# Nanobody design against D,D-heptose 1,7-bisphosphate phosphatase

The nanobody covers a surface of helices, strands and loops on D,D-heptose 1,7-bisphosphate phosphatase from an Armatimonadota bacterium, where nonpolar patches lie beside charged side chains. All structures and outcomes here are computed, not measured.

Target: MKAAFLDRDGVINEDRDDYVKNIRELKIYPHAPEAIKCLNEAGYVVVVVSNQQGVAKGVLSEDDLRMIEKEITRRVEAAGGCIAAFYYCKHLASENCACRKPKPGMLFQAADDLGIDLTQSVMIGDTERDVQAGKSAGCRTVLLLTGKLTKEDVKTFACKPDDVASDLREATERLCAPDPAR

Starting nanobody: QVQLQESGGGLVQPGGSLRLSCAASGFPLQFAVMGWVRQAPGEGREWVSAIGLNGSKTYYADSVKGRFTIARDNVKNTLYLLMDSLKSDDTAVYYCARTLYVRTGDPDYFDYWGQGTQVTVSS

Backbone model:
Amino acid sequence: MKAAFLDRDGVINEDRDDYVKNIRELKIYPHAPEAIKCLNEAGYVVVVVSNQQGVAKGVLSEDDLRMIEKEITRRVEAAGGCIAAFYYCKHLASENCACRKPKPGMLFQAADDLGIDLTQSVMIGDTERDVQAGKSAGCRTVLLLTGKLTKEDVKTFACKPDDVASDLREATERLCAPDPAR
Amino acid sequence: QVQLQESGGGLVQPGGSLRLSCAASGFPLQFAVMGWVRQAPGEGREWVSAIGLNGSKTYYADSVKGRFTIARDNVKNTLYLLMDSLKSDDTAVYYCARTLYVRTGDPDYFDYWGQGTQVTVSS
């Protein structure tokens, strides 16, 4: 079984410097629900993997996080897509946990829980931490330029992505495109 | 429009068996982690069981482990709960549901859309 592992902030919804704390602050990219549907149609199980340090900092509650997840899921389902699961690291960076990206712990946990073949899977994120987490897990990696990164910034990465796209729509068009050799 | 239709409940004596079914429409089960939640009269919801996307992983509440078996048929878009060795404490309305958190036993992490099916275990 193959998966598309998606970061949340900067991939599905707009990123915020002060964390997305509630539905009012949640701005889902208009293309993201349809992109997730396309991933499903291409045979990918969609799994969200996100660092959410704001929970440990007390900036948002676990209930706030669940409400954000329900809203994302509702929008994706209205477009005909499906998200199988959300995995969060809620630890502070200083806690040196196993789950916080760039460590691959959340990808390993999802693979164990869901029966995912990581070697047939892709990690899609908007930071070098996402690329490193995906590569460490043995996934193909796609970097999105939806945040502050430019193509020139990517050239300085120690951990190079396998592909670069402007947003989730472009990334999924490539992953979902029919292969002429098929 | 996502819909879940539970069936197979009824009245049974202690020690008996029932098989619950949940027909899903509006989404393919193969992309969702599914499970069962129950609610006894006057009580909160209790998580019962969950099953992974291809059925390779199953999870059970301690109260039902060894007596209940969850299964899925992705071709028929149907979820099942086989209940054996039923006890009076199993009396409840049973709901099938999707979960976004595979390892939690917290019923608040389940989304359910069906009316449920009544199971009554009475001597």

Numbering runs sequentially along each chain, without an antibody scheme. Residues belong to the binder unless marked as the target's. Each design is compared with the parent sequence, the best so far.

Design 1. The model says that serine in place of Asn54 (CDR2) and asparagine in place of Thr99 (CDR3) weaken the interface. In the parent, Asn54 rests on target Met1 and Thr99 grazes target Ala84. No reliable pose emerges to explain the loss.

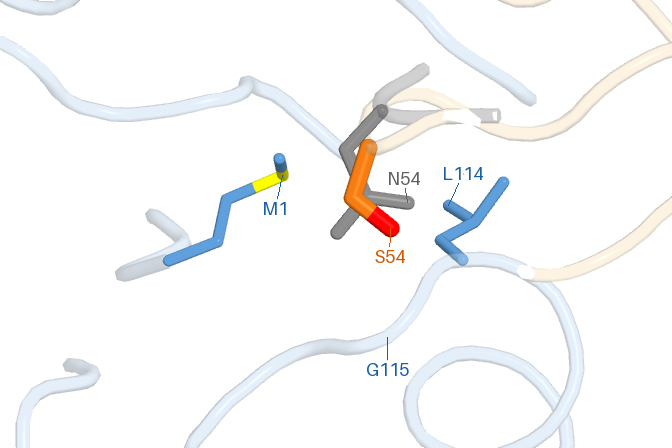
Serine in place of Asn54 near target Met1, with old side chain gray, new orange and target residues blue. In every panel, a dashed line is a polar contact in that particular model; the text counts only contacts that most of the models share.

Design 2. The mutant has valine in place of both Phe31 and Asn54, tyrosine in place of Ser56 and isoleucine in place of Tyr59; predicted binding is greatly diminished. The pose is uncertain, but valine may be too small to replace CDR1's Phe31 against target Asn40, Tyr44, Val45 and Cys82.

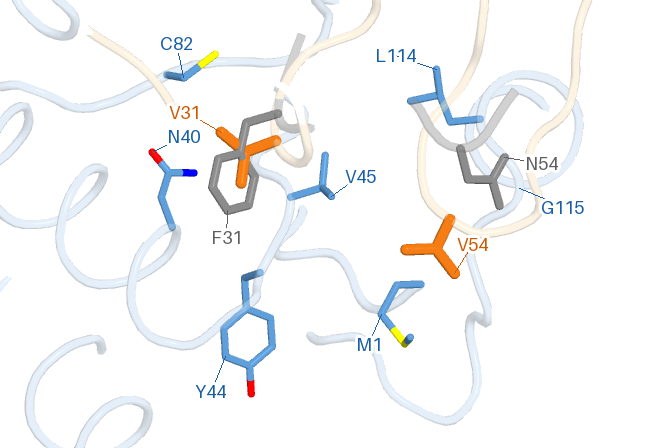
Valines in place of Phe31 and Asn54, near target Tyr44, Cys82 and Met1.

Design 3. Tryptophan in place of Arg98, tyrosine in place of Leu100, phenylalanine in place of Tyr101 and arginine in place of Tyr109 shift modelled binding very unfavorably, leaving no dependable pose. These CDR3 changes remove the groups that formed a salt bridge to target Glu77 and hydrogen bonds to target Glu69 and Arg66, a plausible cause.

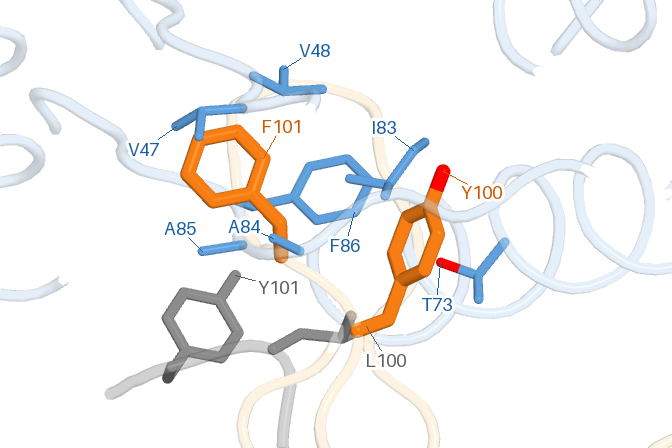
Phenylalanine in place of Tyr101 and tyrosine in place of Leu100, overlaid on the parent's pose near target Thr73 and Phe86.

Design 4. For arginine in place of Lys57, aspartate in place of Tyr101 and methionine in place of Val102, predicted affinity is about unchanged. Arg57 keeps the salt bridge to target Asp112, while Asp101 gives up target Glu69, Phe86 and Tyr88. New contacts, including a salt bridge from Asp106 to target Arg66, may compensate. The parent stays.

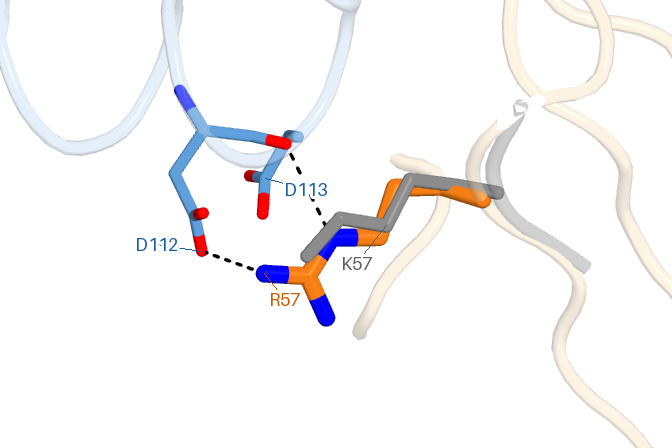
Arginine in place of Lys57, beside target Asp112 and Asp113.

Design 5. With leucine in place of Val33, asparagine in place of Thr99, tryptophan in place of Leu100 and glycine in place of Tyr109, binding is expected to fall sharply. The parent's Leu100 pairs backbones with target Phe86, and Tyr109 hydrogen-bonds to target Arg66. The variant cannot be placed reliably, so the cause is unresolved.

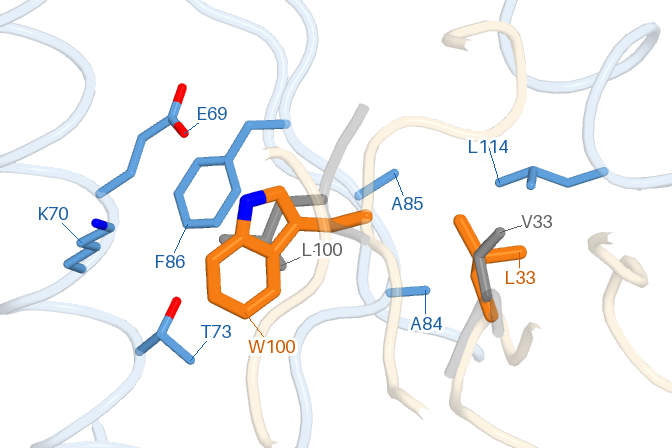
Tryptophan in place of Leu100 and leucine in place of Val33, near target Phe86 and Leu114.

Design 6. The model says that isoleucine in place of Leu53 strengthens the interface. This CDR2 residue keeps target Met1 and Val45 but leaves target Ala84 and Leu114. Elsewhere, Phe27 reaches target Cys82, and the Asp108 backbone replaces Tyr109 in hydrogen-bonding to target Arg66. The gain may therefore come from the loops resettling. Ile53 is carried forward.

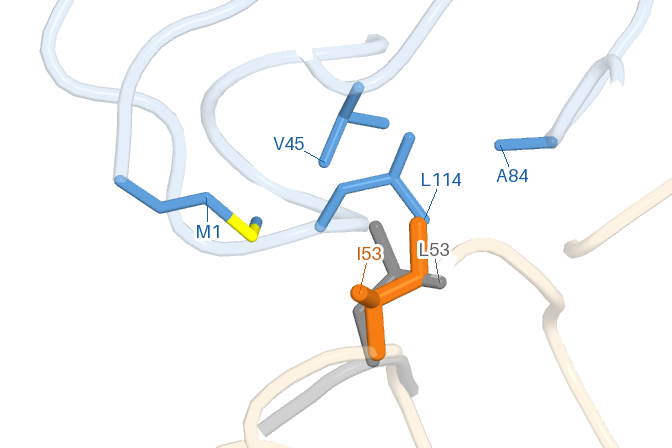
Isoleucine in place of Leu53, among target Met1, Val45, Ala84 and Leu114.

Design 7. The mutant has phenylalanine in place of Leu100, tryptophan in place of Val102, tyrosine in place of Arg103 and glutamine in place of Phe110; computed binding is diminished. Position 100 loses its backbone hydrogen bond to target Phe86, and position 103 its salt bridges to target Asp112 and Asp113. Aromatic bulk apparently does not repay these polar losses.

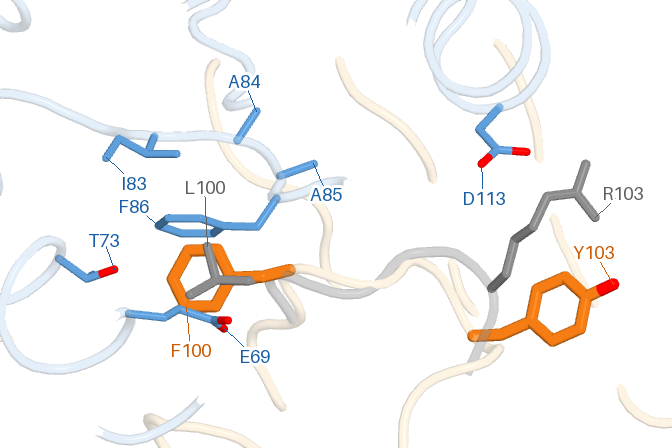
Phenylalanine in place of Leu100 and tyrosine in place of Arg103, near target Phe86 and Asp113.

Design 8. Valine in place of Phe31, serine in place of both Asn54 and Asp108, and asparagine in place of Ser56 shift predicted binding steeply downward. No trustworthy pose results. As in design 2, losing the Phe31 ring is a suspect, though never tested alone.

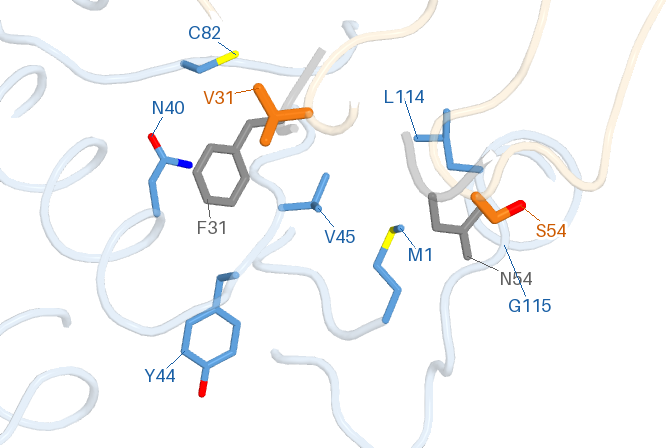
Valine in place of Phe31 and serine in place of Asn54, near target Tyr44, Val45 and Met1.

Design 9. For leucine in place of Ile53 and glycine in place of Asn54, predicted affinity declines. Leu53 regains target Ala84 and Leu114, but Phe27 leaves target Cys82 and Lys57 loses its hydrogen bond to the target Asp112 backbone. Those losses may outweigh the local packing.

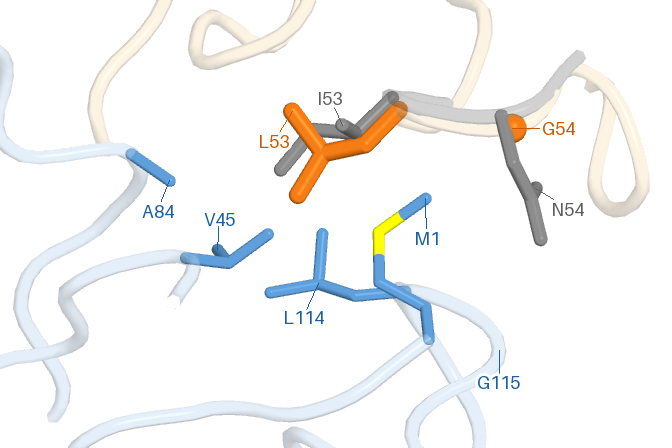
Leucine in place of Ile53 and glycine in place of Asn54, near target Met1 and Val45.

Design 10. With histidine in place of both Ser56 and Tyr101, binding is expected to improve. Serine only brushed target Gly115, whereas His56 lies against target Leu114 and Gly115 and takes over from Lys57 the hydrogen bond to the target Asp112 backbone. His101 keeps the hydrogen bond to target Glu69 and adds packing on target Phe86 and Tyr88. A compact ring that both packs and hydrogen-bonds seems to suit these sites. Both changes are kept.

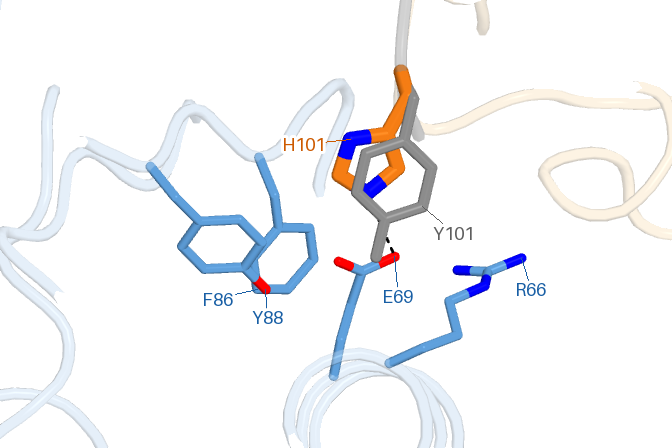
Histidine in place of Tyr101, beside target Glu69, Phe86 and Tyr88.

Design 11. The model says that serine in place of both Gly52 and His56, leucine in place of Ile53 and tyrosine in place of His101 greatly weaken the interface. Ser52 reaches target Leu114, but the contacts gained with the histidines disappear, which probably matters more.

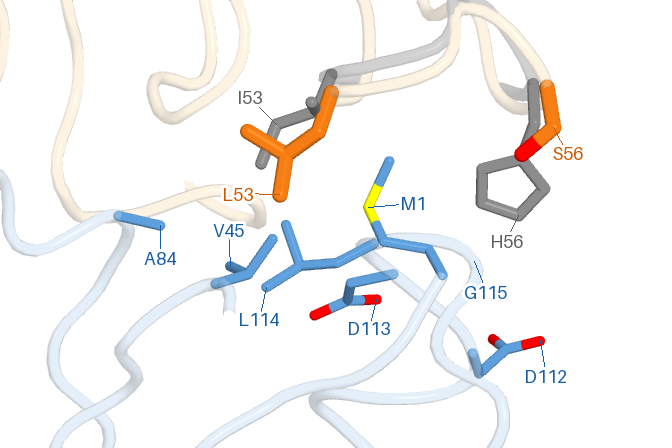
Leucine in place of Ile53 and serine in place of His56, near target Val45, Asp112 and Leu114.

Design 12. The mutant has phenylalanine in place of Leu29 and leucine in place of both Ile53 and Tyr109; predicted binding is enhanced. Phe29 makes no lasting target contact, and both leucines keep their predecessors' partners. Nearby Phe31 gains target Gly43 and Tyr44, suggesting an indirect adjustment of CDR1. All three changes enter the parent sequence.

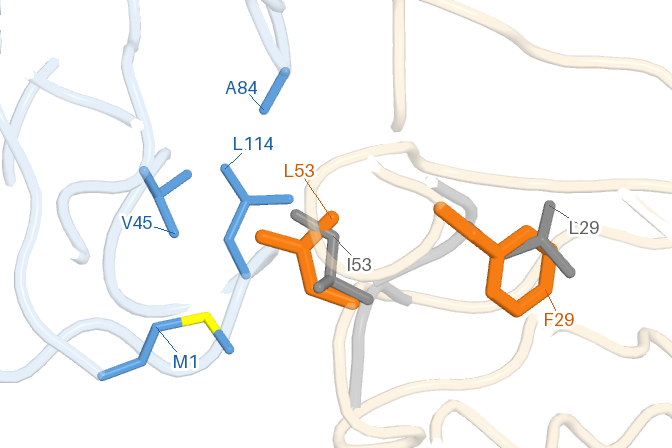
Leucine in place of Ile53 and phenylalanine in place of Leu29, with target Met1, Val45 and Leu114.

Design 13. Arginine in place of Asn54 leaves modelled binding about where it was. Arg54 settles against target Met1 and Tyr112 hydrogen-bonds to target Glu77, but Phe31 loses target Gly43 and Tyr44. Gains and losses may cancel, and the change is not kept.

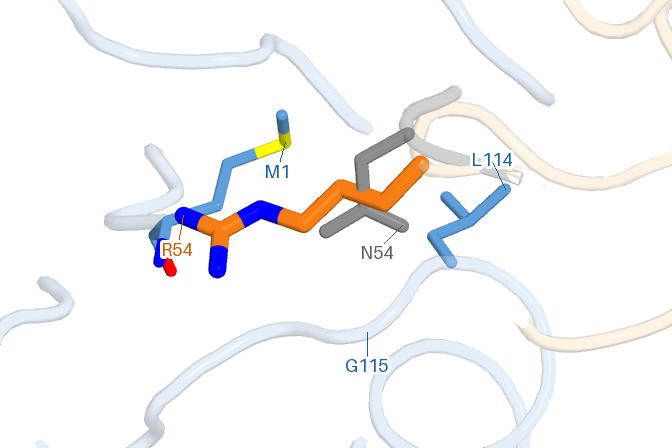
Arginine in place of Asn54, near target Met1.

Design 14. For tryptophan in place of Phe31 and tyrosine in place of Gly52, predicted affinity drops far below the parent's. Trp31 keeps the same partners and Tyr52 adds packing on target Asp113 and Leu114. The contacts do not explain the drop, though crowding is possible.

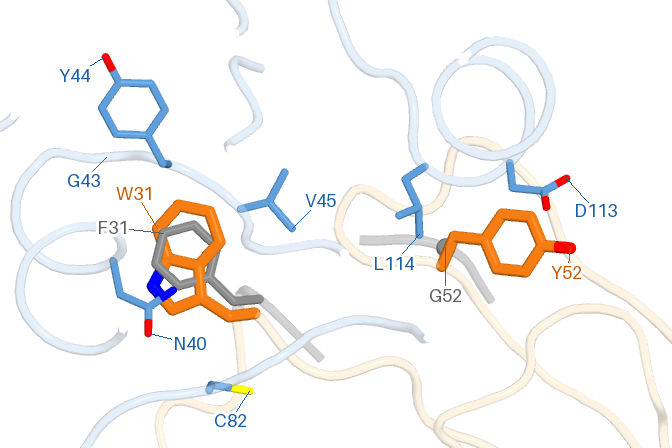
Tryptophan in place of Phe31 and tyrosine in place of Gly52, near target Tyr44, Asp113 and Leu114.

Design 15. With arginine in place of Tyr59, tryptophan in place of Leu100, asparagine in place of His101 and leucine in place of Val102, expected binding is reduced. Trp100 keeps the backbone pairing and adds a hydrogen bond to the target Ile83 backbone. Asn101, however, lets go of target Glu69 and Tyr88, which may be the greater cost.

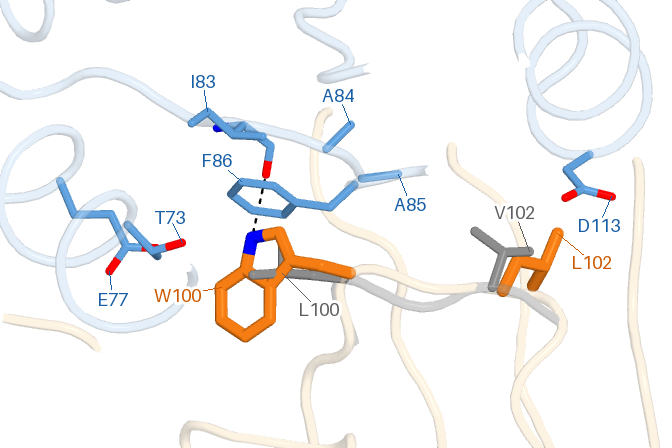
Tryptophan in place of Leu100 and leucine in place of Val102, near target Ile83, Phe86 and Asp113.

Design 16. The model says that methionine in place of Val102 leaves the interface about as strong. Either side chain leans on target Asp113, so extra length seems to offer little. Valine stays.

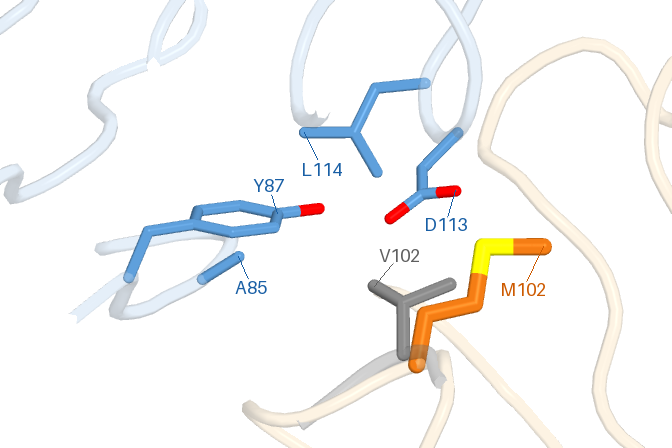
Methionine in place of Val102, near target Tyr87 and Asp113.

Design 17. The mutant has serine in place of His56 and tyrosine in place of both His101 and Leu109; computed binding is greatly diminished. Ser56 loses hold of the target, and Tyr101 merely grazes target Phe86. Tyr109 recovers its hydrogen bond to target Arg66, apparently too little to compensate.

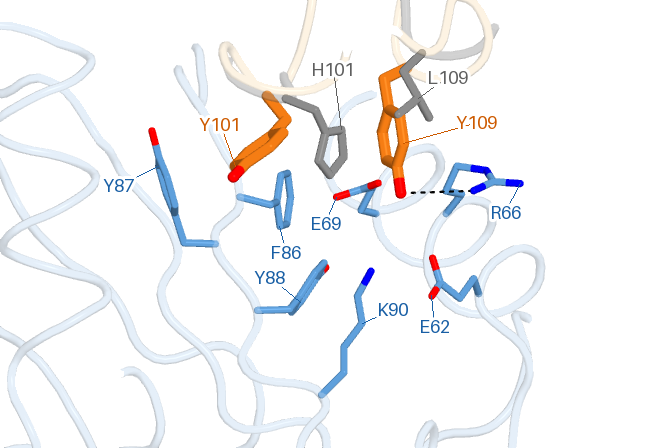
Tyrosines in place of His101 and Leu109, near target Arg66, Glu69 and Phe86.

Design 18. Isoleucine in place of both Pro28 and Val33, threonine in place of Gly52 and valine in place of Pro107 shift predicted binding favorably. Ile28 adds target Asn40, while Ile33 and Thr52 press against target Leu114. Thr52 also hydrogen-bonds to the target Asp113 backbone, and His101 to that of target Phe86. Val107 has no stable target partner. Modest branched side chains may fill gaps well enough to offset Arg103 losing its salt bridge to target Asp113 and approaching the like-charged target Lys90. All four changes are kept.

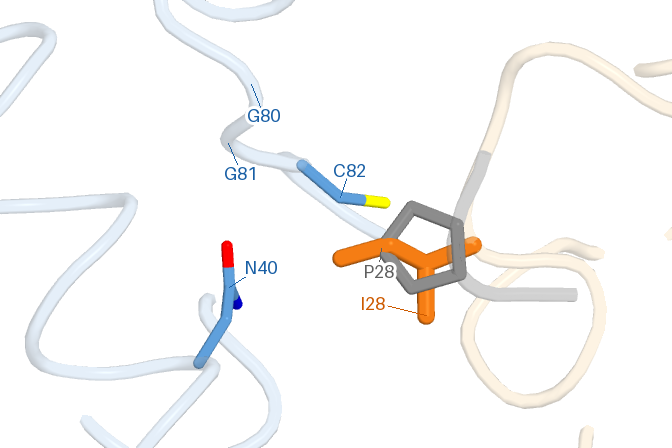
Isoleucine in place of Pro28, near target Asn40 and Cys82.

Design 18 is the best overall, with a confidently modelled interface and predicted binding far better than the start's.

Final nanobody: QVQLQESGGGLVQPGGSLRLSCAASGFIFQFAIMGWVRQAPGEGREWVSAITLNGHKTYYADSVKGRFTIARDNVKNTLYLLMDSLKSDDTAVYYCARTLHVRTGDVDLFDYWGQGTQVTVSS

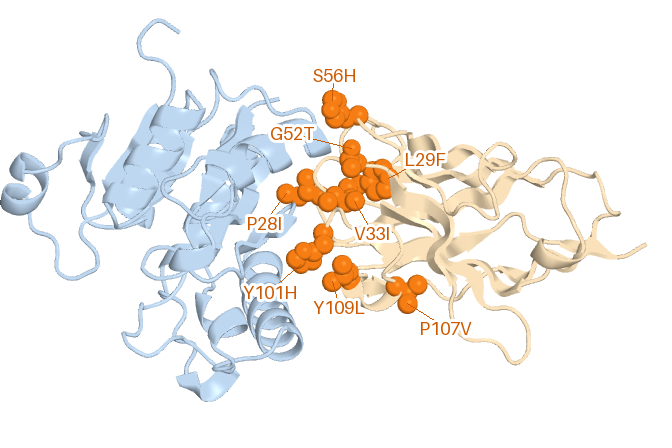
The final complex, with target pale blue, binder pale orange and side chains that differ from the start as orange spheres.

## What the target wants

In CDR1, the predictions favor Phe31 against target Asn40, Tyr44 and Val45, flanked by isoleucines at 28 and 33. In CDR2, they favor leucine or isoleucine at 53, depending on context, over target Met1 and Val45. Thr52 and His56 combine packing on target Leu114 with hydrogen bonds to the neighboring backbone, and a positive charge at 57 meets target Asp112.

In CDR3, they favor Arg98 opposite target Glu77, Leu100 pairing backbones with target Phe86, and His101 linking target Glu69, Phe86 and Tyr88. Position 102 accepts valine or methionine.

The predictions disfavor designs that shrink Phe31 to valine, enlarge positions 31 and 52 together with aromatics, remove both histidines, or strip several polar contacts from CDR3. Each warning rests on combined changes, so no single substitution takes the blame.